The target is protein singed from Enterobacteriaceae, possibly a single domain of it.

Target sequence: MITYITVEDVNSILGATWTDESKKAKSVLMANTWMNGLNLKLPRDKATHETIIPDDVKQAGAYAALAAANGGLYQKEN

Starting nanobody (VHH), numbered sequentially along the chain: DVQLQASGGGSVQAGGSLRLSCVASQNISSFGYIGWYRQVPGSQRERVALIVGGSIYYAGSVEGRFTISRDNAKNSIYLQMNNLKPEDSAVYYCRALSTRLYWGQGTQVTVSS

Backbone model:
Amino acid sequence: MITYITVEDVNSILGATWTDESKKAKSVLMANTWMNGLNLKLPRDKATHETIIPDDVKQAGAYAALAAANGGLYQKEN
Amino acid sequence: DVQLQASGGGSVQAGGSLRLSCVASQNISSFGYIGWYRQVPGSQRERVALIVGGSIYYAGSVEGRFTISRDNAKNSIYLQMNNLKPEDSAVYYCRALSTRLYWGQGTQVTVSS
């Protein structure tokens, strides 16, 4: 499972008040789970061979965490 | 709330092309998550093409044949579908993430052999 973003990442991107402290860990877990389900093809660092999470993908992940905190990330399809 | 209206579907012979359009009721490009999905009856919606931030991703089954794009001035998202196959027949939906994840209404694509 790839970690796209951390609570610290979301705080940095959206500011530390994006949701209640008690919701942050679960919201970020939900966002990472959702992002992993997308099966994105991510670049690799040529020198280290590590997977790179581009900054704009991290930004999208932060908005996914916000949506999760608001109950809007996993919506019914029917 | 964001409203998404998809159009451009229709019937086409295999090998043909269609261009789908999705118009948003407000500017959604700044939130960094826009996509096209499709669904055949009795199946879950599957991801076809996605813009995530400034990056574009395609399902393997459509890579090289489909092109996703957007026109921010028109609040529109496009899917250019070339070399269509019968297995591409489905209802196509656009999707966007703002403060919530939204689905558009679907448009039917039918590819006959």

Every structure and every effect described here is a computational prediction rather than a measurement.

## Variant 1: Tyr57 to Phe

Changing the nanobody's Tyr57 to Phe, in CDR2, leaves predicted binding essentially unchanged. The tyrosine lies against the target's Leu40 and Lys41. Phenylalanine, which lacks the hydroxyl, keeps those contacts and also reaches Leu42 and Val57. The wider hydrophobic contact brings no clear benefit, so the starting design remains the current lead.

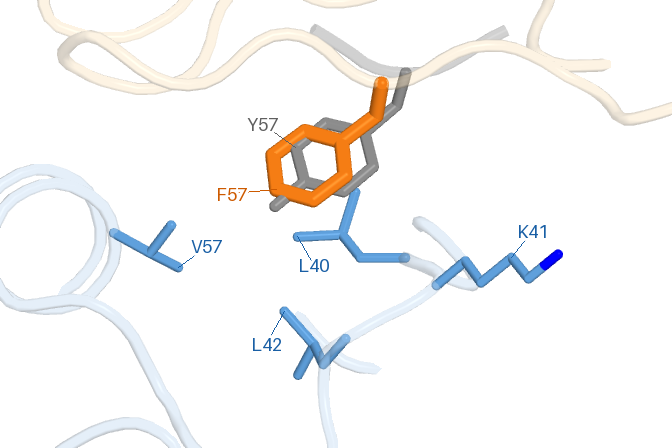
Tyr57 to Phe, with the old side chain in gray, the new one in orange, and target residues Leu40, Lys41, Leu42 and Val57 in blue. Only one of the repeated predictions is pictured each time, with dashes for its possible hydrogen bonds; the text counts only contacts that most of the models share.

## Variant 2: Gly54 to Val

The predicted effect of Gly54 to Val, also in CDR2, is neutral. Glycine forms a hydrogen bond to the target's Asp56 through its backbone. Valine preserves the bond and rests against the aspartate, though a nonpolar group probably gains little from a charged neighbor. The current lead keeps glycine.

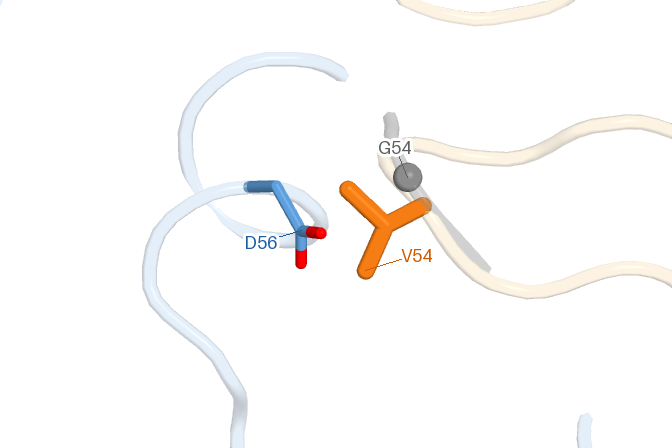
Gly54 to Val, beside the target's Asp56.

## Variant 3: Leu97 to Ile

With Leu97 changed to Ile in CDR3, the nanobody is predicted to bind worse. Leucine fits against Tyr63 and Ala64 on a target helix. Isoleucine branches closer to the backbone and may fit less well there, but the variant's modelled placement is too uncertain to show what changes. Leucine stays.

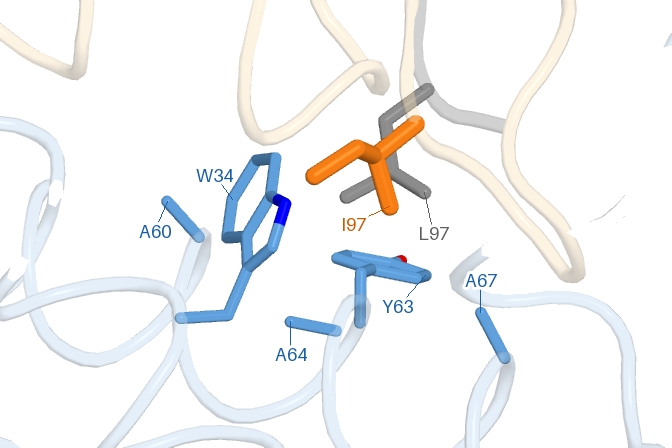
Leu97 to Ile, among target residues Trp34, Ala60, Tyr63, Ala64 and Ala67.

## Variant 4: Val52 to Ile

Val52 to Ile, in CDR2, makes little difference to predicted binding. The larger side chain retains valine's contact with the target's Leu40 and extends to Val57. Nearby, binder Ser55 gains a hydrogen bond to target Asp56, while binder Tyr57 loses contact with target Lys41. These shifts may offset each other, and the edit is not kept.

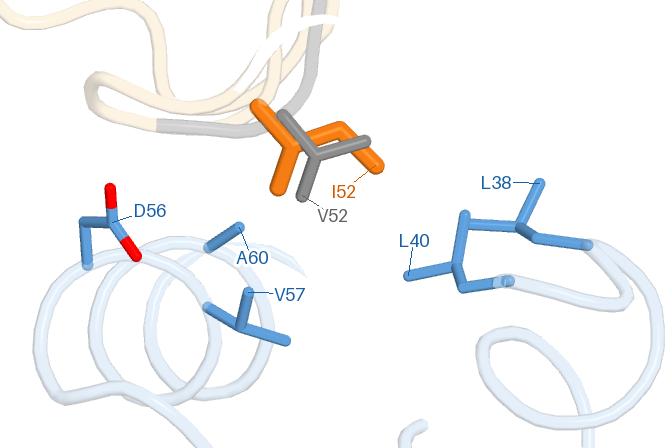
Val52 to Ile, with target residues Leu38, Leu40, Asp56, Val57 and Ala60.

## Variant 5: Thr99 to Asp

Editing Thr99 to Asp in CDR3 improves predicted binding. Threonine only grazes the target's Ala67 and Asn70, whereas aspartate forms a hydrogen bond to Asn70. The bond comes from the binder's backbone, so the short, charged side chain may help indirectly, by favoring a suitable loop shape. Although binder Tyr57 loses contact with target Lys41, this variant becomes the current lead.

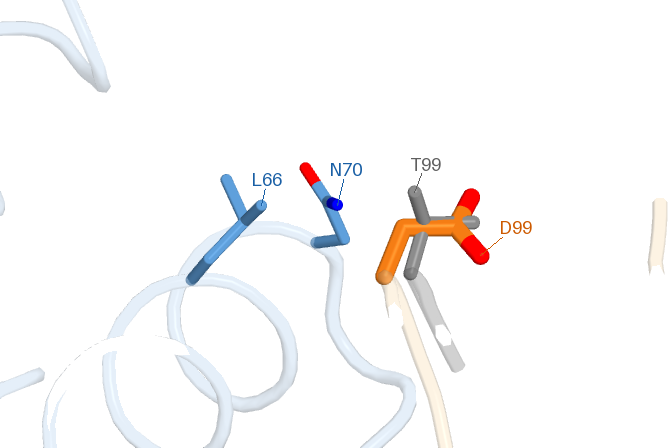
Thr99 to Asp, near the target's Leu66 and Asn70.

## Variant 6: Asp99 to Gly

At the same position, Asp99 to Gly gives a predicted loss. The backbone hydrogen bond to the target's Asn70 disappears, leaving only faint contact with Ala67 and Asn70. Glycine has the atoms needed for that bond, but its flexibility may let them drift out of place. The current lead retains aspartate.

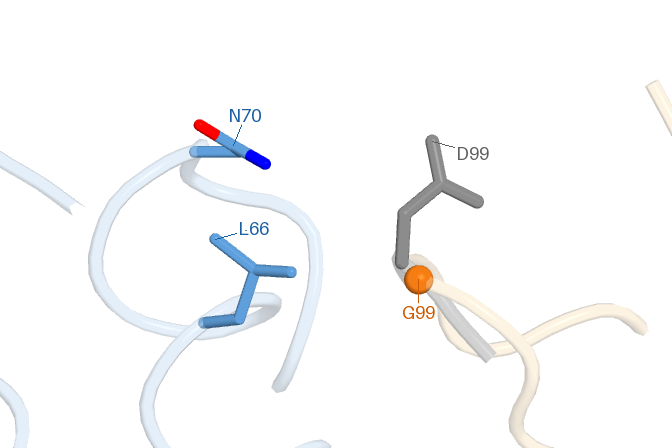
Asp99 to Gly, with target residues Leu66 and Asn70.

## Variant 7: Asp99 to Met

Changing Asp99 to Met produces a poorer predicted binder, and aspartate stays. A long, nonpolar side chain replaces a short, charged one. The variant cannot be placed reliably on the target, so the fate of the hydrogen bond to Asn70 is unknown and the contacts offer no explanation.

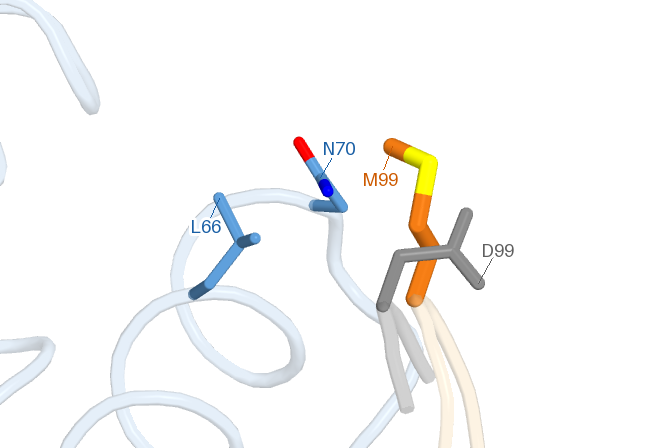
Asp99 to Met, alongside the target's Leu66 and Asn70.

## Variant 8: Tyr102 to Leu

After Tyr102 to Leu, at the end of CDR3, predicted binding is about the same. Tyrosine only brushes the target's Gln75, and leucine has no consistent target contact. Elsewhere, binder Tyr57 regains contact with target Lys41 and forms a hydrogen bond to its backbone, while binder Asp99 meets target Leu66. These additions yield no clear advantage, and the edit is set aside.

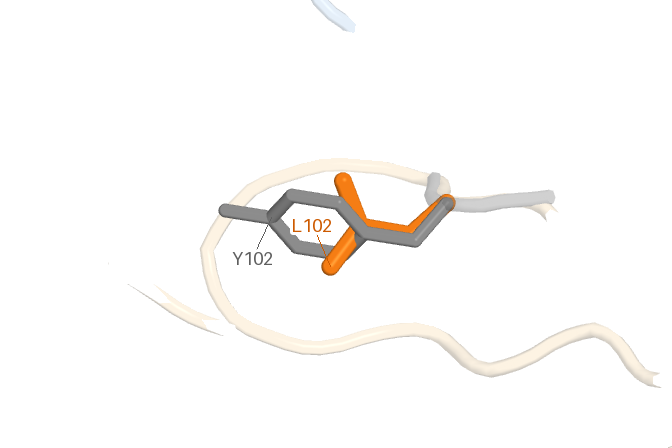
Tyr102 to Leu, with no target residue close enough to be drawn.

## Variant 9: Arg100 to Lys

The Arg100 to Lys variant, edited in CDR3, is predicted to bind about as well as the current lead. Arginine sits against the target's Gly72, and lysine touches both Gly72 and Asn70. Both side chains are long and positively charged, which may explain why one can stand in for the other. Arginine remains.

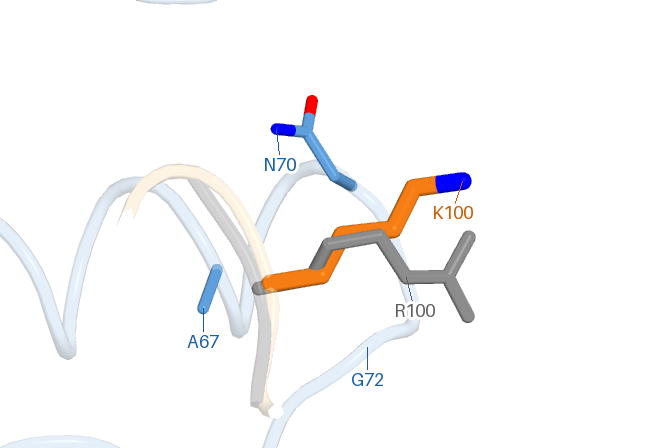
Arg100 to Lys, near target residues Ala67, Asn70 and Gly72.

## Variant 10: Leu97 to Ile

Leu97 to Ile, now made alongside Asp99, has a negative predicted effect. In the current lead, leucine spans the target's Trp34, Tyr63 and Ala64. Isoleucine retains only Trp34, and binder Leu101 loses its own contact with that tryptophan. Since the two isomers are similar in size and hydrophobicity, shape is the likely cause. Leucine is kept again.

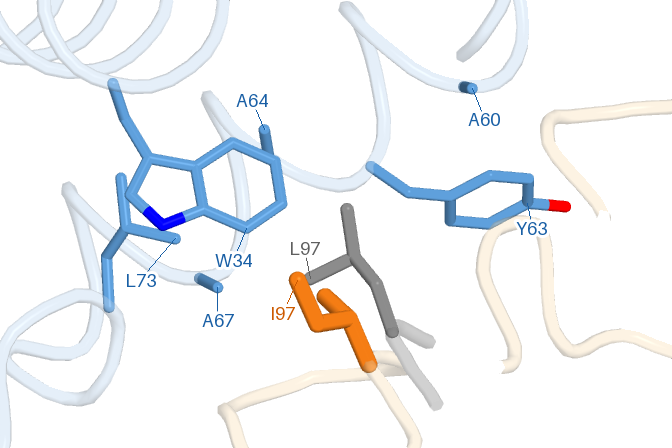
Leu97 to Ile, surrounded by the target's Trp34, Ala60, Tyr63, Ala64, Ala67 and Leu73.

## Variant 11: Tyr33 to Leu

In CDR1, Tyr33 to Leu makes a better predicted binder. Tyrosine contacts Trp34 and Leu38 on a target helix. Leucine keeps only Trp34, while binder Val52 gains contact with target Val57. A smaller hydrophobic side chain may let the neighboring CDR2 loop settle more comfortably. Leu33 joins Asp99 in the current lead.

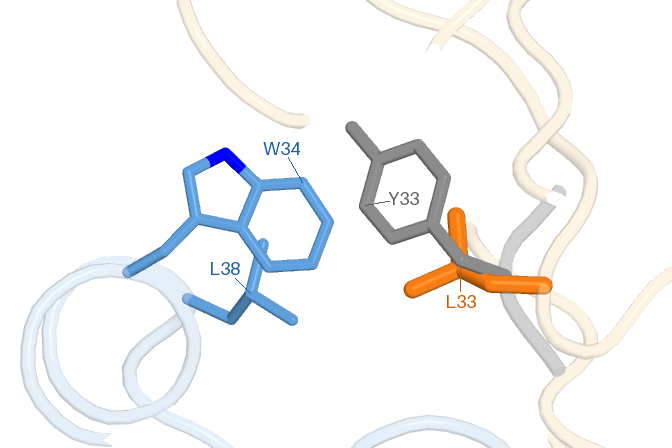
Tyr33 to Leu, beside the target's Trp34 and Leu38.

## Variant 12: Asp99 to Ile

When Asp99 is changed to Ile, predicted binding is reduced. Isoleucine merely skims the target's Leu66, Ala67 and Asn70, and the backbone hydrogen bond to Asn70 is gone. Binder Arg100 also loses a hydrogen bond to the backbone of Asn70. This suggests that aspartate helps position its neighbor as well as itself, and the edit is dropped.

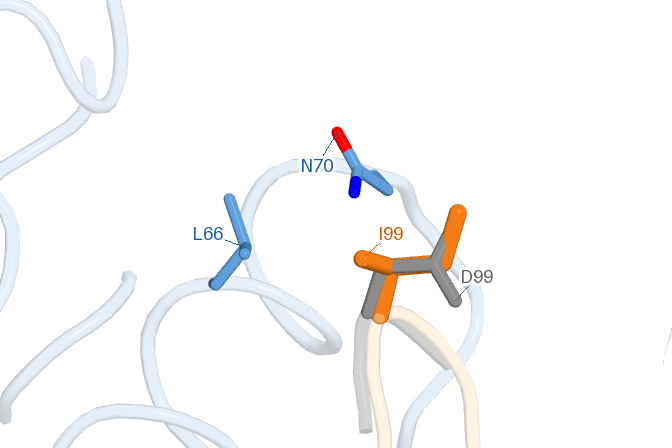
Asp99 to Ile, near target residues Leu66 and Asn70.

## Variant 13: Ser98 to Tyr

Ser98 to Tyr, in CDR3, brings a predicted gain. Serine hardly reaches the target's Tyr63, but the new tyrosine lies against it, and binder Asp99 picks up contact with target Leu66. An aromatic ring offers a broad surface to another ring, which plausibly accounts for the gain. Tyr98 is carried forward in the current lead.

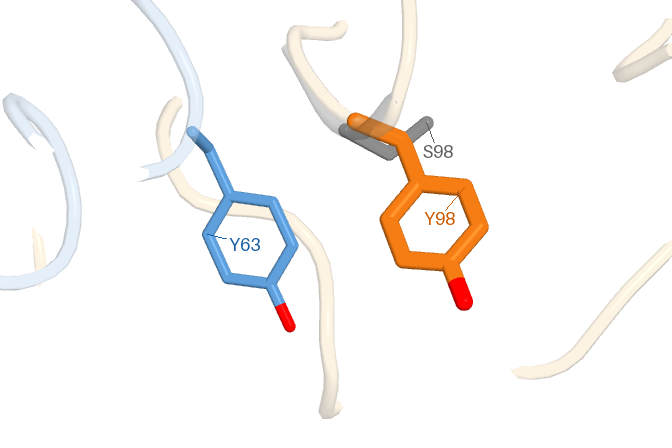
Ser98 to Tyr, next to the target's Tyr63.

## Variant 14: Leu33 to Tyr

Changing Leu33 to Tyr restores the starting residue and causes a large predicted loss. Tyrosine touches the target's Leu38 as well as Trp34, but other contacts shift. Binder Val52 trades target Val57 for Leu40, binder Tyr57 loses Leu40, and binder Arg100 loses its hydrogen bond to the backbone of target Asn70. The bulkier ring may alter how the whole nanobody sits. Leu33 stays.

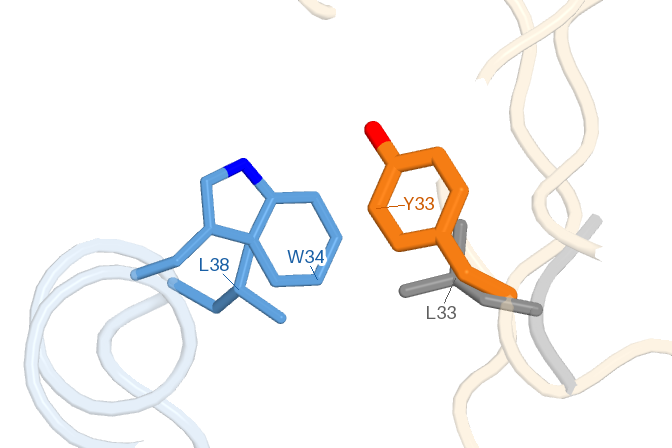
Leu33 to Tyr, with target residues Trp34 and Leu38.

## Variant 15: Gly53 to Glu

The Gly53 to Glu variant, edited in CDR2, is predicted to bind worse. Glycine scarcely meets the target's Asp56, whereas glutamate presses against it. Binder Val52 gains contact with Asp56 and Ser55 gains a hydrogen bond to it, but the bond from the Gly54 backbone is lost. That loss, or repulsion between the acidic side chains, may outweigh the additions. Glycine is retained.

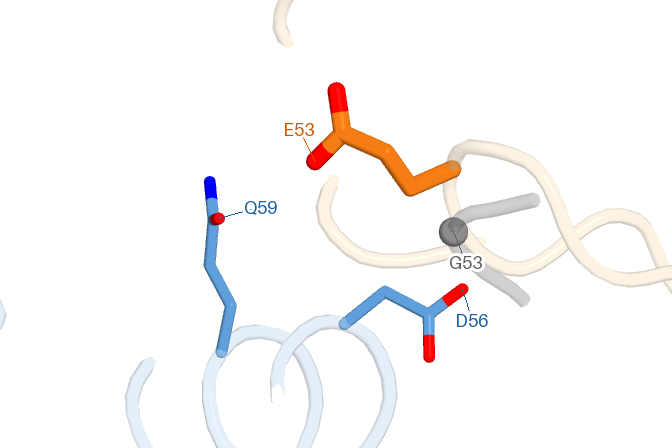
Gly53 to Glu, near the target's Asp56 and Gln59.

## Variant 16: Arg100 to Gly

Trimming Arg100 to Gly reduces predicted binding. Arginine rests on the target's Gly72 and forms a hydrogen bond to the backbone of Asn70, while glycine makes only glancing contact with Ala67 and Gly72. Binder Leu101 also loses its backbone hydrogen bond to target Gln75. Given that lysine is tolerated, a long side chain here probably steadies this stretch of CDR3. The current lead keeps arginine.

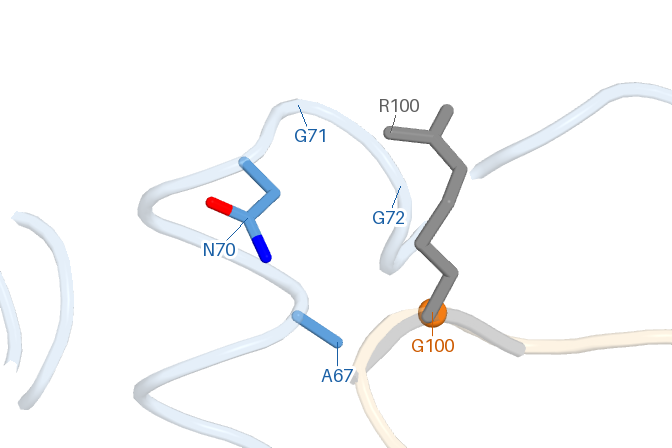
Arg100 to Gly, with target residues Ala67, Asn70, Gly71 and Gly72.

## Variant 17: Leu50 to Ile

Leu50 to Ile, in CDR2, leaves predicted binding about level. Leucine lightly touches the target's Leu38 and Leu40, and isoleucine grazes only Leu40. Binder Leu33 gains contact with target Leu38, and binder Val52 with Leu40. Unlike position 97, this site is marginal to the interface, which may make its shape less critical. The edit is not adopted.

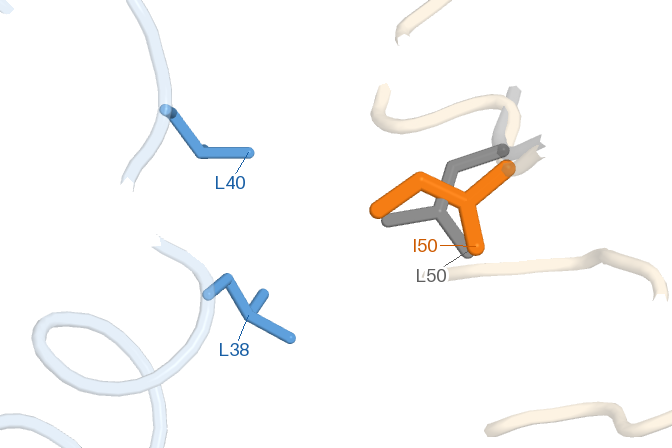
Leu50 to Ile, beside the target's Leu38 and Leu40.

## Variant 18: Gly32 to Tyr

With Gly32 changed to Tyr in CDR1, the nanobody is predicted to bind far better. Glycine makes little contact with the target's Ala60 and Tyr63. Tyrosine lies along that helix against Gln59, Ala60 and Tyr63, apparently filling unused space. Binder Leu33 also gains contact with target Ala60, binder Val52 meets target Leu40, and binder Tyr57 forms a hydrogen bond to the backbone of target Lys41. This variant becomes the current lead.

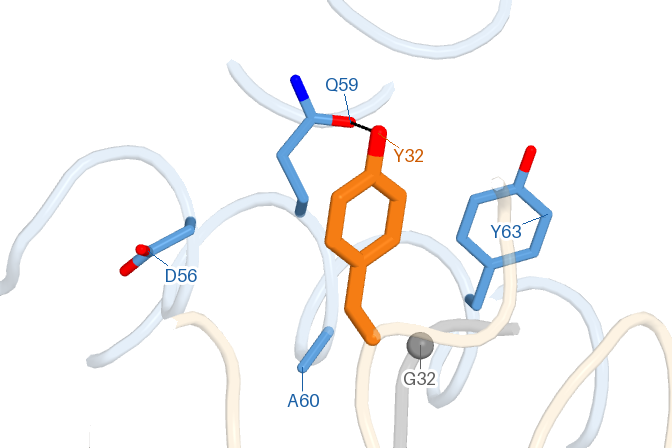
Gly32 to Tyr, with target residues Asp56, Gln59, Ala60 and Tyr63.

## The final design

The best design overall carries Gly32 to Tyr, Tyr33 to Leu, Ser98 to Tyr and Thr99 to Asp. It is predicted to bind far better than the starting nanobody, and its interface is modelled with confidence.

Final sequence: DVQLQASGGGSVQAGGSLRLSCVASQNISSFYLIGWYRQVPGSQRERVALIVGGSIYYAGSVEGRFTISRDNAKNSIYLQMNNLKPEDSAVYYCRALYDRLYWGQGTQVTVSS

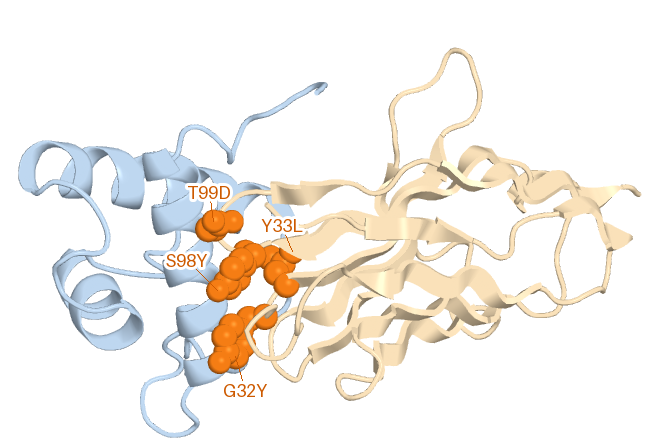
The whole final complex, with the target in pale blue, the binder in pale orange, and side chains that differ from the start as orange spheres.

## What this target wants from a binder

The predictions favor hydrophobic and aromatic coverage of the target's helices around Trp34, Ala60, Tyr63 and Ala64. Tyrosines at binder positions 32 and 98 both engage Tyr63, while leucines at 33 and 97 meet Trp34, as do the unedited Arg95 and Leu101.

Around the target's Asn70 and Gly72, they favor a CDR3 held by hydrogen bonds involving backbone atoms. Aspartate is the best residue tried at binder position 99, and position 100 suits a long, basic side chain, either arginine or lysine.

In CDR2, the models accept valine or isoleucine at 52 and tyrosine or phenylalanine at 57, facing the target's Leu40. Binder Gly54 bonds through its backbone to target Asp56, and the untested framework residue Arg47 bonds to the backbone of target Leu38.

The predictions argue against tyrosine at binder position 33, glutamate at 53, isoleucine at 97, glycine at 99 or 100, and methionine or isoleucine at 99. Added contact alone often brings no predicted gain. The favored side chains appear to suit their own site while keeping the neighboring loops in place.